User: A binder for this bacterial toxin, a death-on-curing family member from a type II toxin-antitoxin system, faces a largely helical site where nonpolar side chains lie among charged ones. How can a 63-residue minibinder cover the former while accommodating the latter?

Target: MSEPRWLTIRDVEGMHGEQLVRFGGPPGVRDKGLLESALKRPENKRAYQGSDLPGLAAAYAFGICQNHPFVDGNKRTGFAAMMAFLRLNGVRFSPPSEQATAIMLDLAAGLVSEEGLARWIRDNWPHPG

Starting binder: MSEYEKEPLEIYVTLFFFFASLYKVTGDKKDFADALYYYKQVKEITDGKDVELLEEMKKELGI

The two are predicted to dock like this:
């Protein structure tokens, strides 16, 4: 069984920086330890719980949003990290734009659980073609 | 047009630059293909009208 390809801290910092440069918001990492913790959590879930790709992707988005490691852009960065992780691992995840926007807002408001986010990913899983 | 389309734009631009930067390091055709996918999503969302952004993205990917 192949190991998932993991996002690095540099990957996520790069995504965050790009978003702030283009779309505005105060830049910066509020707490790098919280960022490191958020990125380690999916690796730990795989090692100790055997979580599948939707569960690991949800852990990225939820962990970044809840740990709030950046000054601004945590929800967009979390969602981008989730989507990047899936594609790095061969999943052509392409949810409808309106659903993506809605779930991102719900995640930032604390209205969706990590398990709920994983379920949403499974509900929008690309079909084998 | 709904405001929901603006947030996917920001995410797709972010993902474009992520895979384009990765391609520069790896040379992996898969990373190029992922970057190209997000370029096309951005082009579709903007209806090709954000010429400055689209040209920057093409330059970044070498197309």
């Amino acid at each position: 069984m192949s190991e998932p390809r993991w996002l690095t801290i540099r990957d996520v910092e790069g995504m965050h920086g790009e978003q702030l440069v283009r779309f505005g918001g105060p830049p910066g990492v509020r707490d790098k330890g919280l960022l490191e913790s958020a990125l380690k959590r999916p690796e730990n879930k795989r090692a100790y719980q055997g979580s599948d790709l939707p569960g690991l992707a949800a852990a990225y988005a939820f962990g970044i949003c809840q740990n709030h490691p950046f000054v601004d852009g945590n929800k967009r960065t979390g969602f981008a990290a989730m989507m990047a992780f899936l594609r790095l691992n061969g999943v052509r995840f392409s949810p409808p734009s309106e659903q993506a926007t809605a779930i991102m807002l719900d995640l930032a408001a604390g209205l969706v659980s990590e398990e709920g986010l994983a379920r949403w990913i499974r509900d929008n899983w690309p079909h084998p073609g | 047009m709904s405001e929901y389309e603006k947030e996917p734009l920001e995410i797709y631009v972010t993902l474009f630059f992520f895979f384009a930067s990765l391609y520069k390091v790896t040379g992996d055709k898969k990373d190029f293909a992922d970057a190209l996918y997000y370029y096309k999503q951005v082009k579709e969302i903007t209806d090709g009208k954000d010429v400055e952004l689209l040209e920057e993205m093409k330059k970044e990917l070498g197309i």

Advisor: We can compare each mutant with the template, meaning the best design so far. All structures and binding changes here are computed predictions, with no laboratory measurement behind them.

User: Binder Phe18, in helix 1, rests against target Asp11, Met15, Ala84 and Leu88. What does p.Phe18Ile do?

Advisor: It is predicted to be strongly deleterious, and no reliable binding pose emerges. The shorter, branched isoleucine probably cannot span the mostly nonpolar patch that the ring covers.

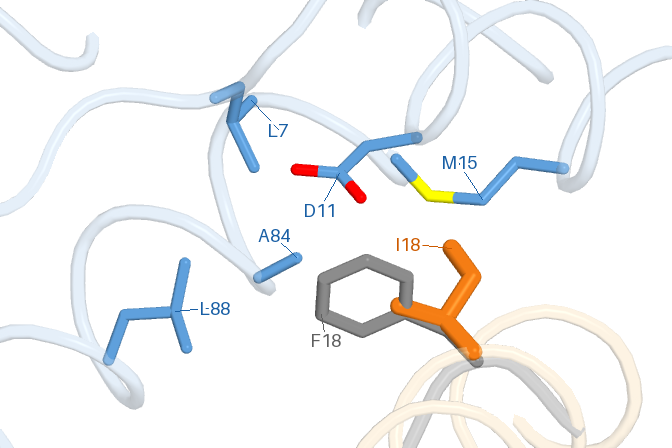
The p.Phe18Ile mutant is overlaid on the template pose, with the old side chain gray, the new one orange and target Leu7, Asp11, Met15, Ala84 and Leu88 blue. Only one of the repeated predictions is pictured each time, with dashes for its possible hydrogen bonds; a bond that most other predictions lack is treated as absent in the text.

User: In the same helix, Ile11 touches target Phe79, Ala80 and Met104, while Phe17 meets target Glu18 and Arg22. What about p.Ile11Gly + p.Phe17Gly?

Advisor: The pair is predicted to be strongly deleterious, leaving the binder's placement uncertain. Glycine removes side-chain packing and tends to loosen helices, so either replacement could be responsible.

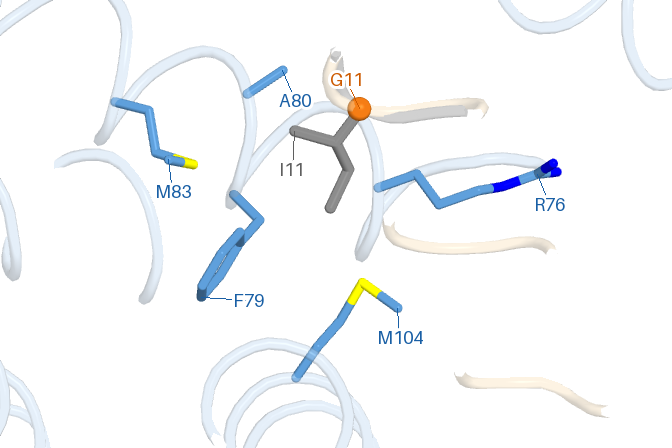
The p.Ile11Gly replacement is overlaid on the template pose near target Phe79, Ala80 and Met104.

User: And p.Phe17Glu alone, replacing the ring beside target Glu18 and Arg22?

Advisor: This is predicted to be strongly deleterious, with no dependable pose. Glutamate could in principle pair with the arginine, but it offers less packing surface and may repel target Glu18.

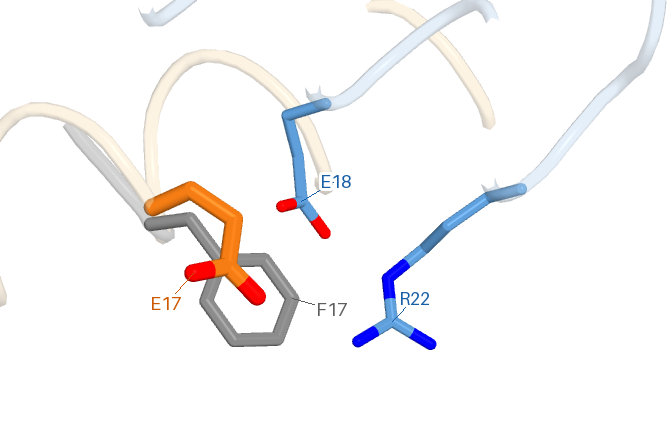
The p.Phe17Glu mutant is superimposed on the template beside target Glu18 and Arg22.

User: Leu22, in binder helix 1, only grazes target Arg5 and Leu88. How does p.Leu22Met fare?

Advisor: It is predicted to be strongly deleterious. Methionine does settle against target Leu88, so the contacts leave the loss unexplained.

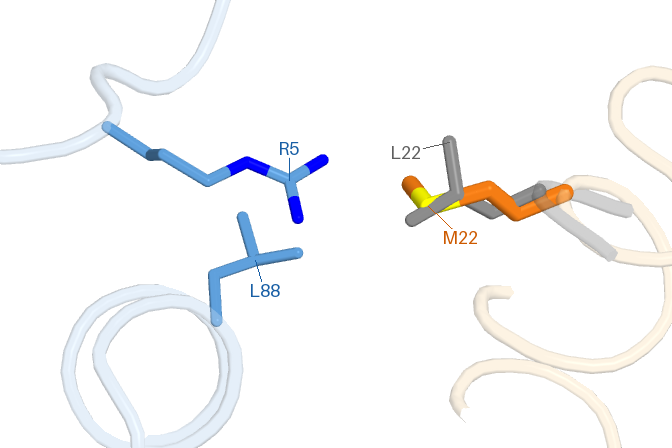
The p.Leu22Met replacement appears with target Arg5 and Leu88.

User: Binder Val13, in helix 1, touches target Phe23, while Phe32 in helix 2 has no steady target partner. What about p.Val13Thr + p.Phe32Lys?

Advisor: Together they are predicted to be beneficial, and this mutant becomes the template. Thr13 keeps the contact with target Phe23, and Lys32 makes no lasting one. A more polar binder surface may help, but the contacts reveal neither the cause nor which replacement matters.

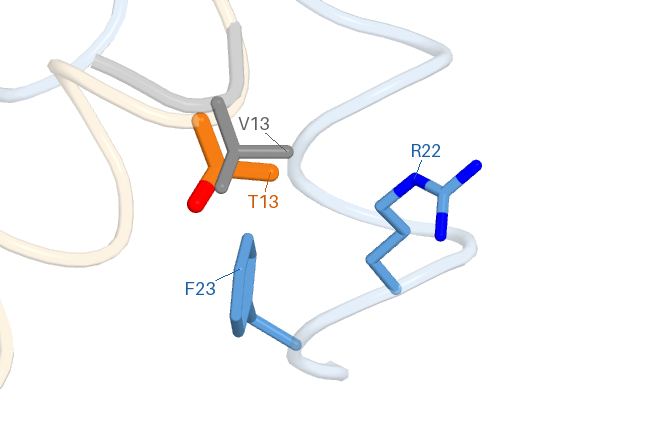
The p.Val13Thr replacement is shown beside target Arg22 and Phe23.

User: Binder Glu10, in helix 1, lies against target Phe23 and forms a salt bridge with target Arg76. Glu60, in helix 3, has no stable target contact. What follows from p.Glu10Asp + p.Glu60Arg?

Advisor: The combination is predicted to be deleterious. Asp10 keeps both partners and adds target Gln19, which also gains a hydrogen bond from binder Thr14, but binder Thr13 loses target Phe23. The shorter acid may shift the packing, though the charge reversal could also contribute.

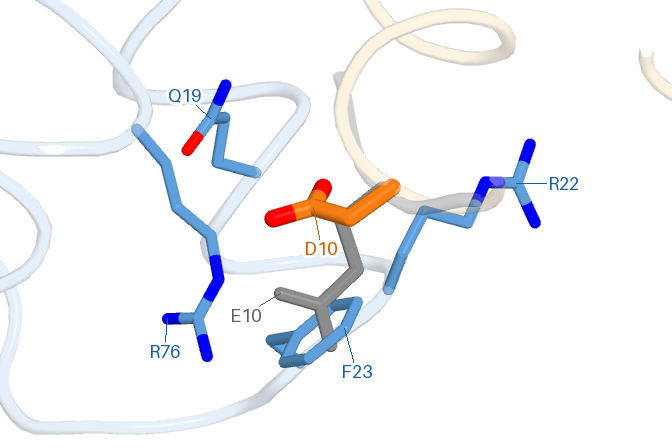
The p.Glu10Asp replacement sits among target Gln19, Arg22, Phe23 and Arg76.

User: Leu15, in binder helix 1, nestles against target Ala80, Met83 and Ala84. What happens with p.Leu15Thr?

Advisor: That mutant is predicted to be strongly deleterious. Thr15 retains only target Ala84, although binder Thr14 picks up target Ala80. Threonine is probably too short and polar to fill the space over these alanines.

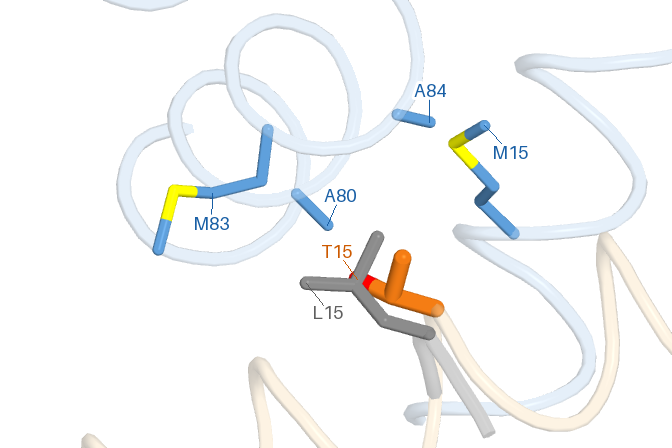
Target Met15, Ala80, Met83 and Ala84 are drawn around p.Leu15Thr.

User: Binder Tyr37, in helix 2, touches target Arg87 and hydrogen-bonds to target Ser94. What about p.Phe17Glu + p.Tyr37Gln, which also replaces the ring by target Glu18 and Arg22?

Advisor: It is predicted to be strongly deleterious, and the pose is unresolved. Since p.Phe17Glu had that effect alone, this says little about position 37.

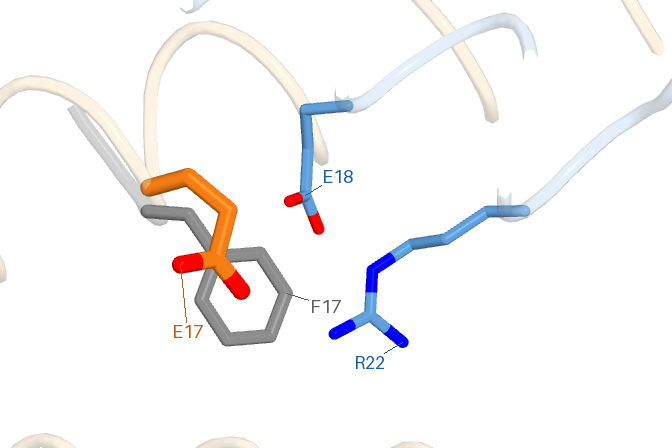
The p.Phe17Glu replacement from this pair is overlaid on the template pose by target Glu18 and Arg22.

User: In helix 1, Glu7 contacts target Arg76 and Met104, and Glu10 contacts target Phe23 and Arg76. What does p.Glu7Tyr + p.Glu10Trp do?

Advisor: The pair is predicted to be neutral, so the template stays. The pose shifts: Tyr7 reaches target Phe79, Met83, Pro95, Ser97 and Ala100, while Trp10 meets target Phe23, Arg76, Phe79 and Met104. Binder Asp31 gains a salt bridge to target Arg5, but the one from position 10 disappears, along with some helix 1 packing. Gains and losses seem to cancel.

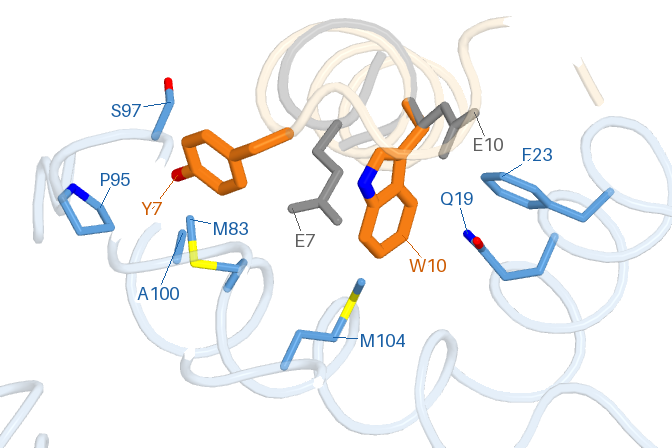
The old binder is laid onto the p.Glu7Tyr + p.Glu10Trp pose, near target Phe23, Met83, Pro95, Ser97, Ala100 and Met104.

User: And p.Glu7Ser, at that same position by target Arg76 and Met104?

Advisor: Serine is predicted to be strongly deleterious. It merely brushes target Met104 and loses Arg76. Given the neutral aromatic pair, reach may matter here as well as charge.

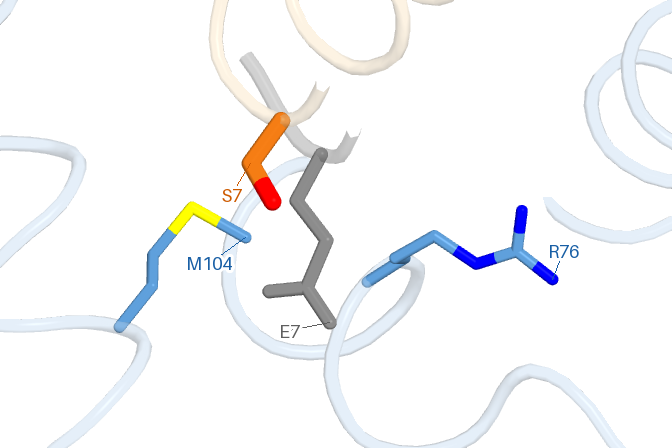
The p.Glu7Ser replacement appears with target Arg76 and Met104.

User: Early in helix 1, Tyr4 skims target Thr101, while Ile11 fits among target Arg76, Phe79, Ala80 and Met104. What of p.Tyr4Arg + p.Ile11Phe?

Advisor: This mutant is predicted to be strongly deleterious and has no trustworthy pose. A ring may crowd the space that isoleucine occupies, but the arginine's effect cannot be separated out.

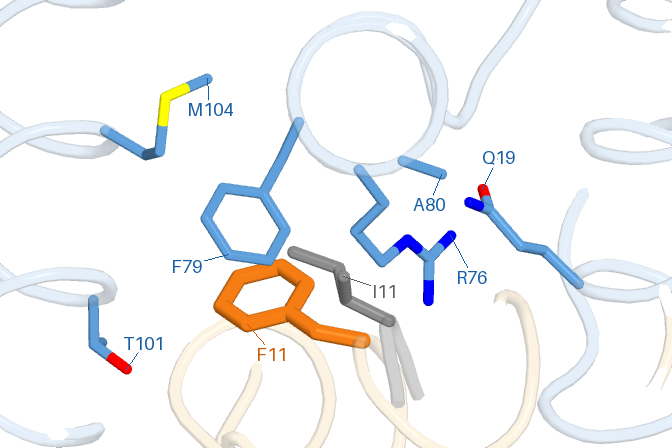
The p.Ile11Phe replacement is shown among target Arg76, Phe79, Ala80 and Met104.

User: How does p.Phe18Leu fare, where the ring covers target Asp11, Met15, Ala84 and Leu88?

Advisor: Leucine is predicted to be strongly deleterious, with no convincing placement of the binder. Taken with isoleucine, this suggests that the patch needs phenylalanine's size or flatness as well as its hydrophobicity.

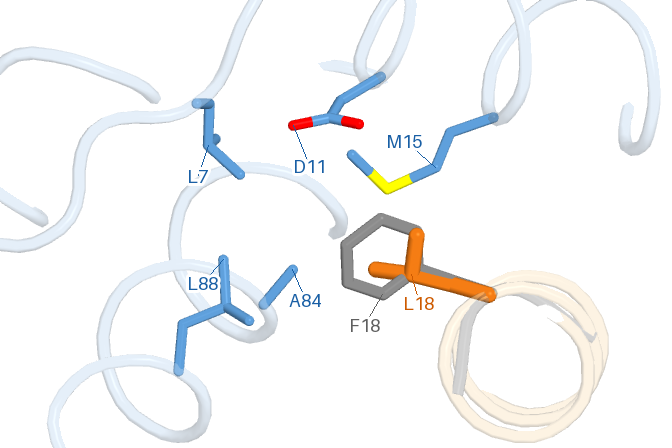
The p.Phe18Leu mutant is superimposed on the template near target Asp11, Met15, Ala84 and Leu88.

User: Binder Leu15 touches target Ala80, Met83 and Ala84, and binder Tyr37 meets target Arg87 and Ser94. What about p.Leu15Met + p.Tyr37Trp?

Advisor: Together they are predicted to be strongly deleterious. Both keep those neighbors, and Trp37 adds target Arg92 but lacks the hydrogen bond to Ser94. Binder Lys30 and Tyr38 lose their hydrogen bonds to target Arg87, and binder Phe19 loses target Ala84. Either new shape may disturb the fit around that arginine.

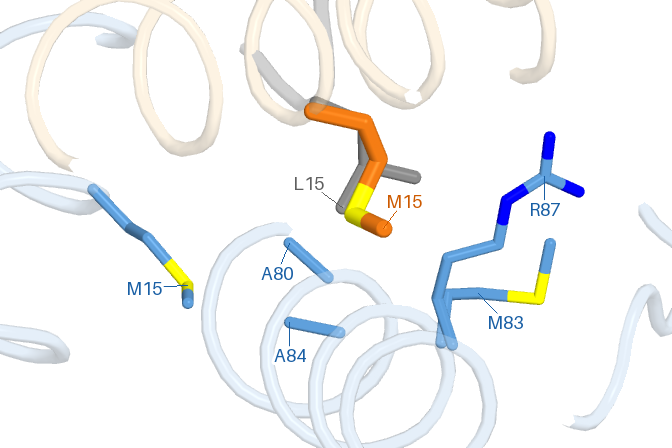
The p.Leu15Met replacement is drawn with target Ala80, Met83, Ala84 and Arg87.

User: Pro8, in binder helix 1, leans on target Thr101 in the template. What does p.Pro8Met do?

Advisor: It is predicted to be beneficial and joins Thr13 and Lys32 in the template. Met8 lies against target Ser97 and Ala100, and binder Tyr12 gains a hydrogen bond to that serine. The flexible side chain probably fits this surface better, and removing proline may also regularize the helix.

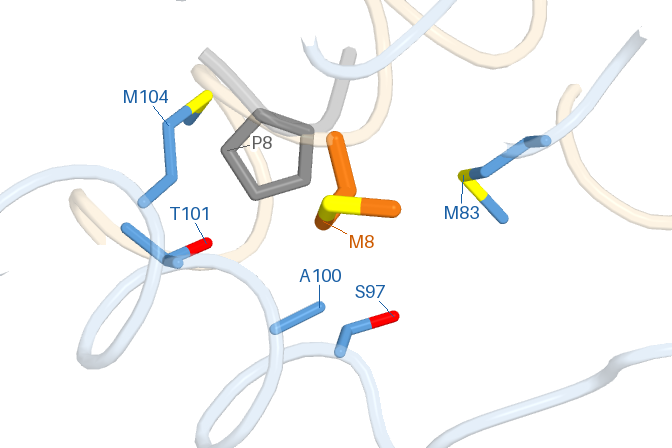
The p.Pro8Met replacement appears near target Ser97, Ala100 and Thr101.

User: Binder Glu10 still meets target Phe23 and Arg76, while Ala33 in helix 2 has no regular target partner. What about p.Glu10Asp + p.Ala33Asp?

Advisor: The pair is predicted to be deleterious. Asp10 keeps its contacts and Asp33 gains none, but binder Glu56 loses its salt bridge to target Arg22. This second setback involving Asp10 suggests that glutamate's length helps, though neither mutant isolates it.

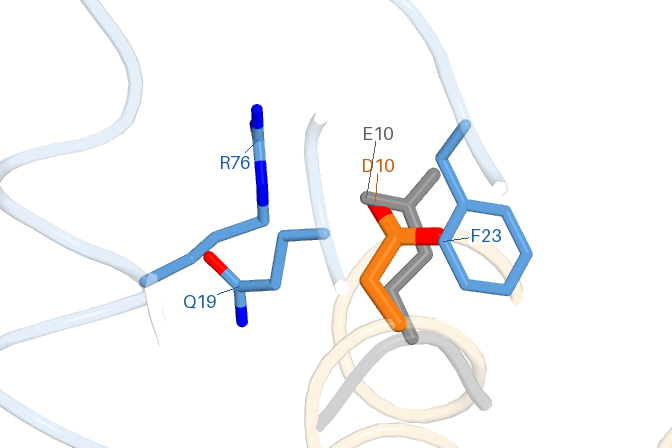
Target Gln19, Phe23 and Arg76 are shown around p.Glu10Asp.

User: What about p.Glu10Asp + p.Ile11Leu, changing that same glutamate and the isoleucine among target Arg76, Phe79, Ala80 and Met104?

Advisor: This is predicted to be strongly deleterious, without a credible pose. The other Asp10 mutants suffer less, hinting that isoleucine's branching matters, although the replacements may act jointly.

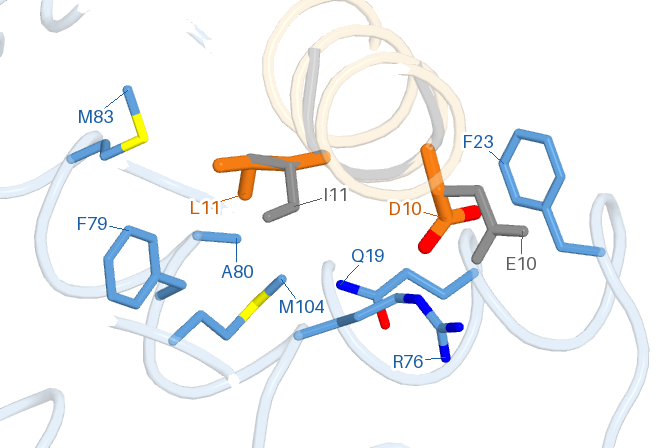
The p.Glu10Asp + p.Ile11Leu mutant is overlaid on the template pose by target Phe23, Arg76, Phe79, Ala80 and Met104.

User: Binder Phe17 lies along target Glu18 and Arg22, and Leu53 in helix 3 just reaches that arginine. How does p.Phe17Ile + p.Leu53Glu fare?

Advisor: It is predicted to be strongly deleterious. Ile17 keeps both neighbors and Glu53 forms a salt bridge with target Arg22. However, binder Glu7 loses target Met104, binder Tyr12 loses its hydrogen bond, and binder Tyr37 trades target Arg87 for Arg92. The new charge pair apparently cannot offset the wider disturbance.

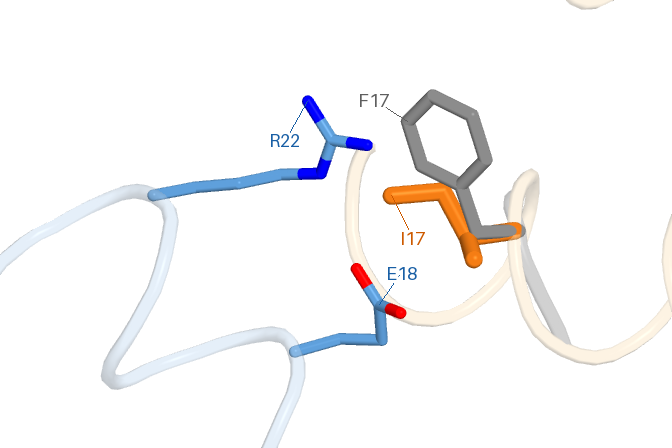
The p.Phe17Ile replacement sits beside target Glu18 and Arg22.

User: Thr14, midway along binder helix 1, contacts target Met15 and Gln19. What happens with p.Thr14Ile?

Advisor: The replacement is predicted to be strongly deleterious. Ile14 keeps those partners, but binder Ile11 loses target Phe79 and Ala80. The added bulk may prop the helix away from the target.

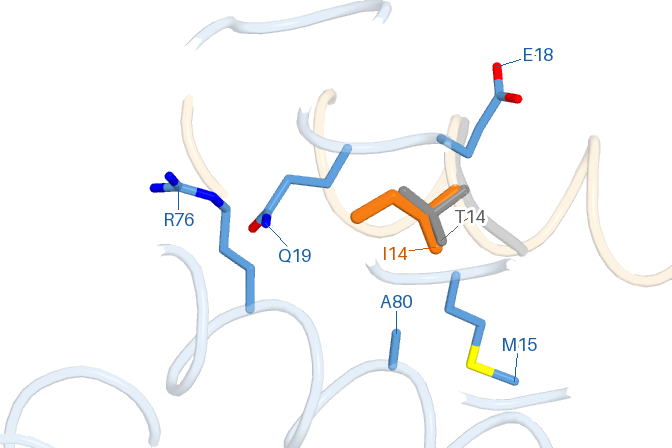
The p.Thr14Ile replacement is shown with target Met15, Gln19 and Ala80.

User: Phe19, also in helix 1, rests on target Ala84, Arg87 and Leu88. What does p.Phe19Lys do?

Advisor: Lysine is predicted to be strongly deleterious, leaving no well-defined pose. It probably sacrifices nonpolar packing while bringing a positive charge close to target Arg87.

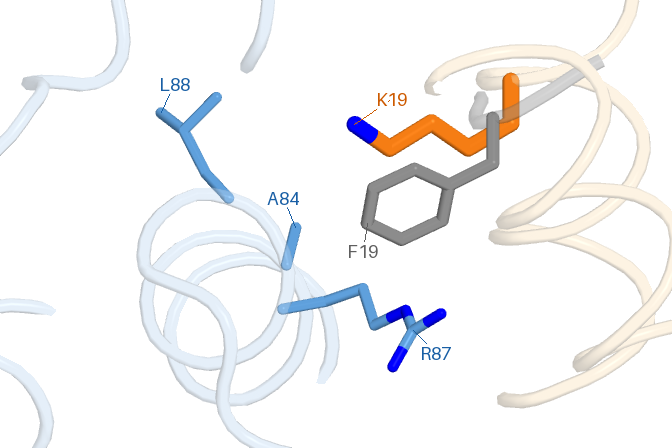
The p.Phe19Lys mutant is superimposed on the template near target Ala84, Arg87 and Leu88.

User: Which design is best overall?

Advisor: The one carrying p.Pro8Met + p.Val13Thr + p.Phe32Lys, a combination predicted to be strongly beneficial relative to the start, with a confidently modelled interface.

Final binder: MSEYEKEMLEIYTTLFFFFASLYKVTGDKKDKADALYYYKQVKEITDGKDVELLEEMKKELGI

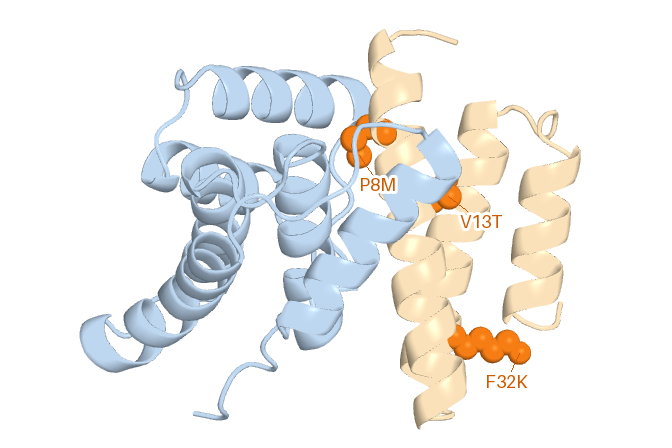
The whole complex shows the target in pale blue and the binder in pale orange, with the changed side chains Met8, Thr13 and Lys32 as orange spheres.

User: What does this target want from a binder?

Advisor: The predictions favor a closely fitted, mostly nonpolar face on binder helix 1. Ile11 and Leu15 cover the region around target Ala80, Phe18 and Phe19 cover target Ala84 and Leu88, and Phe17 lies along target Glu18 and Arg22. They also favor compact threonine at binder position 14, methionine over proline at 8, and polar Thr13 and Lys32 as a pair.

Around that core, the favored design pairs binder Glu7 and Glu10 with target Arg76, and binder Glu56 with target Arg22. Binder Lys30, Asp34, Tyr37 and Tyr38 gather around target Arg87. Aromatic residues at both 7 and 10 offer an alternative with no predicted gain.

The predictions argue against shrinking or charging the core phenylalanines, shortening binder positions 7 or 15, enlarging 14, or placing methionine at 22. Even a conservative replacement or an added contact can come with losses elsewhere, so each needs judging across the whole interface.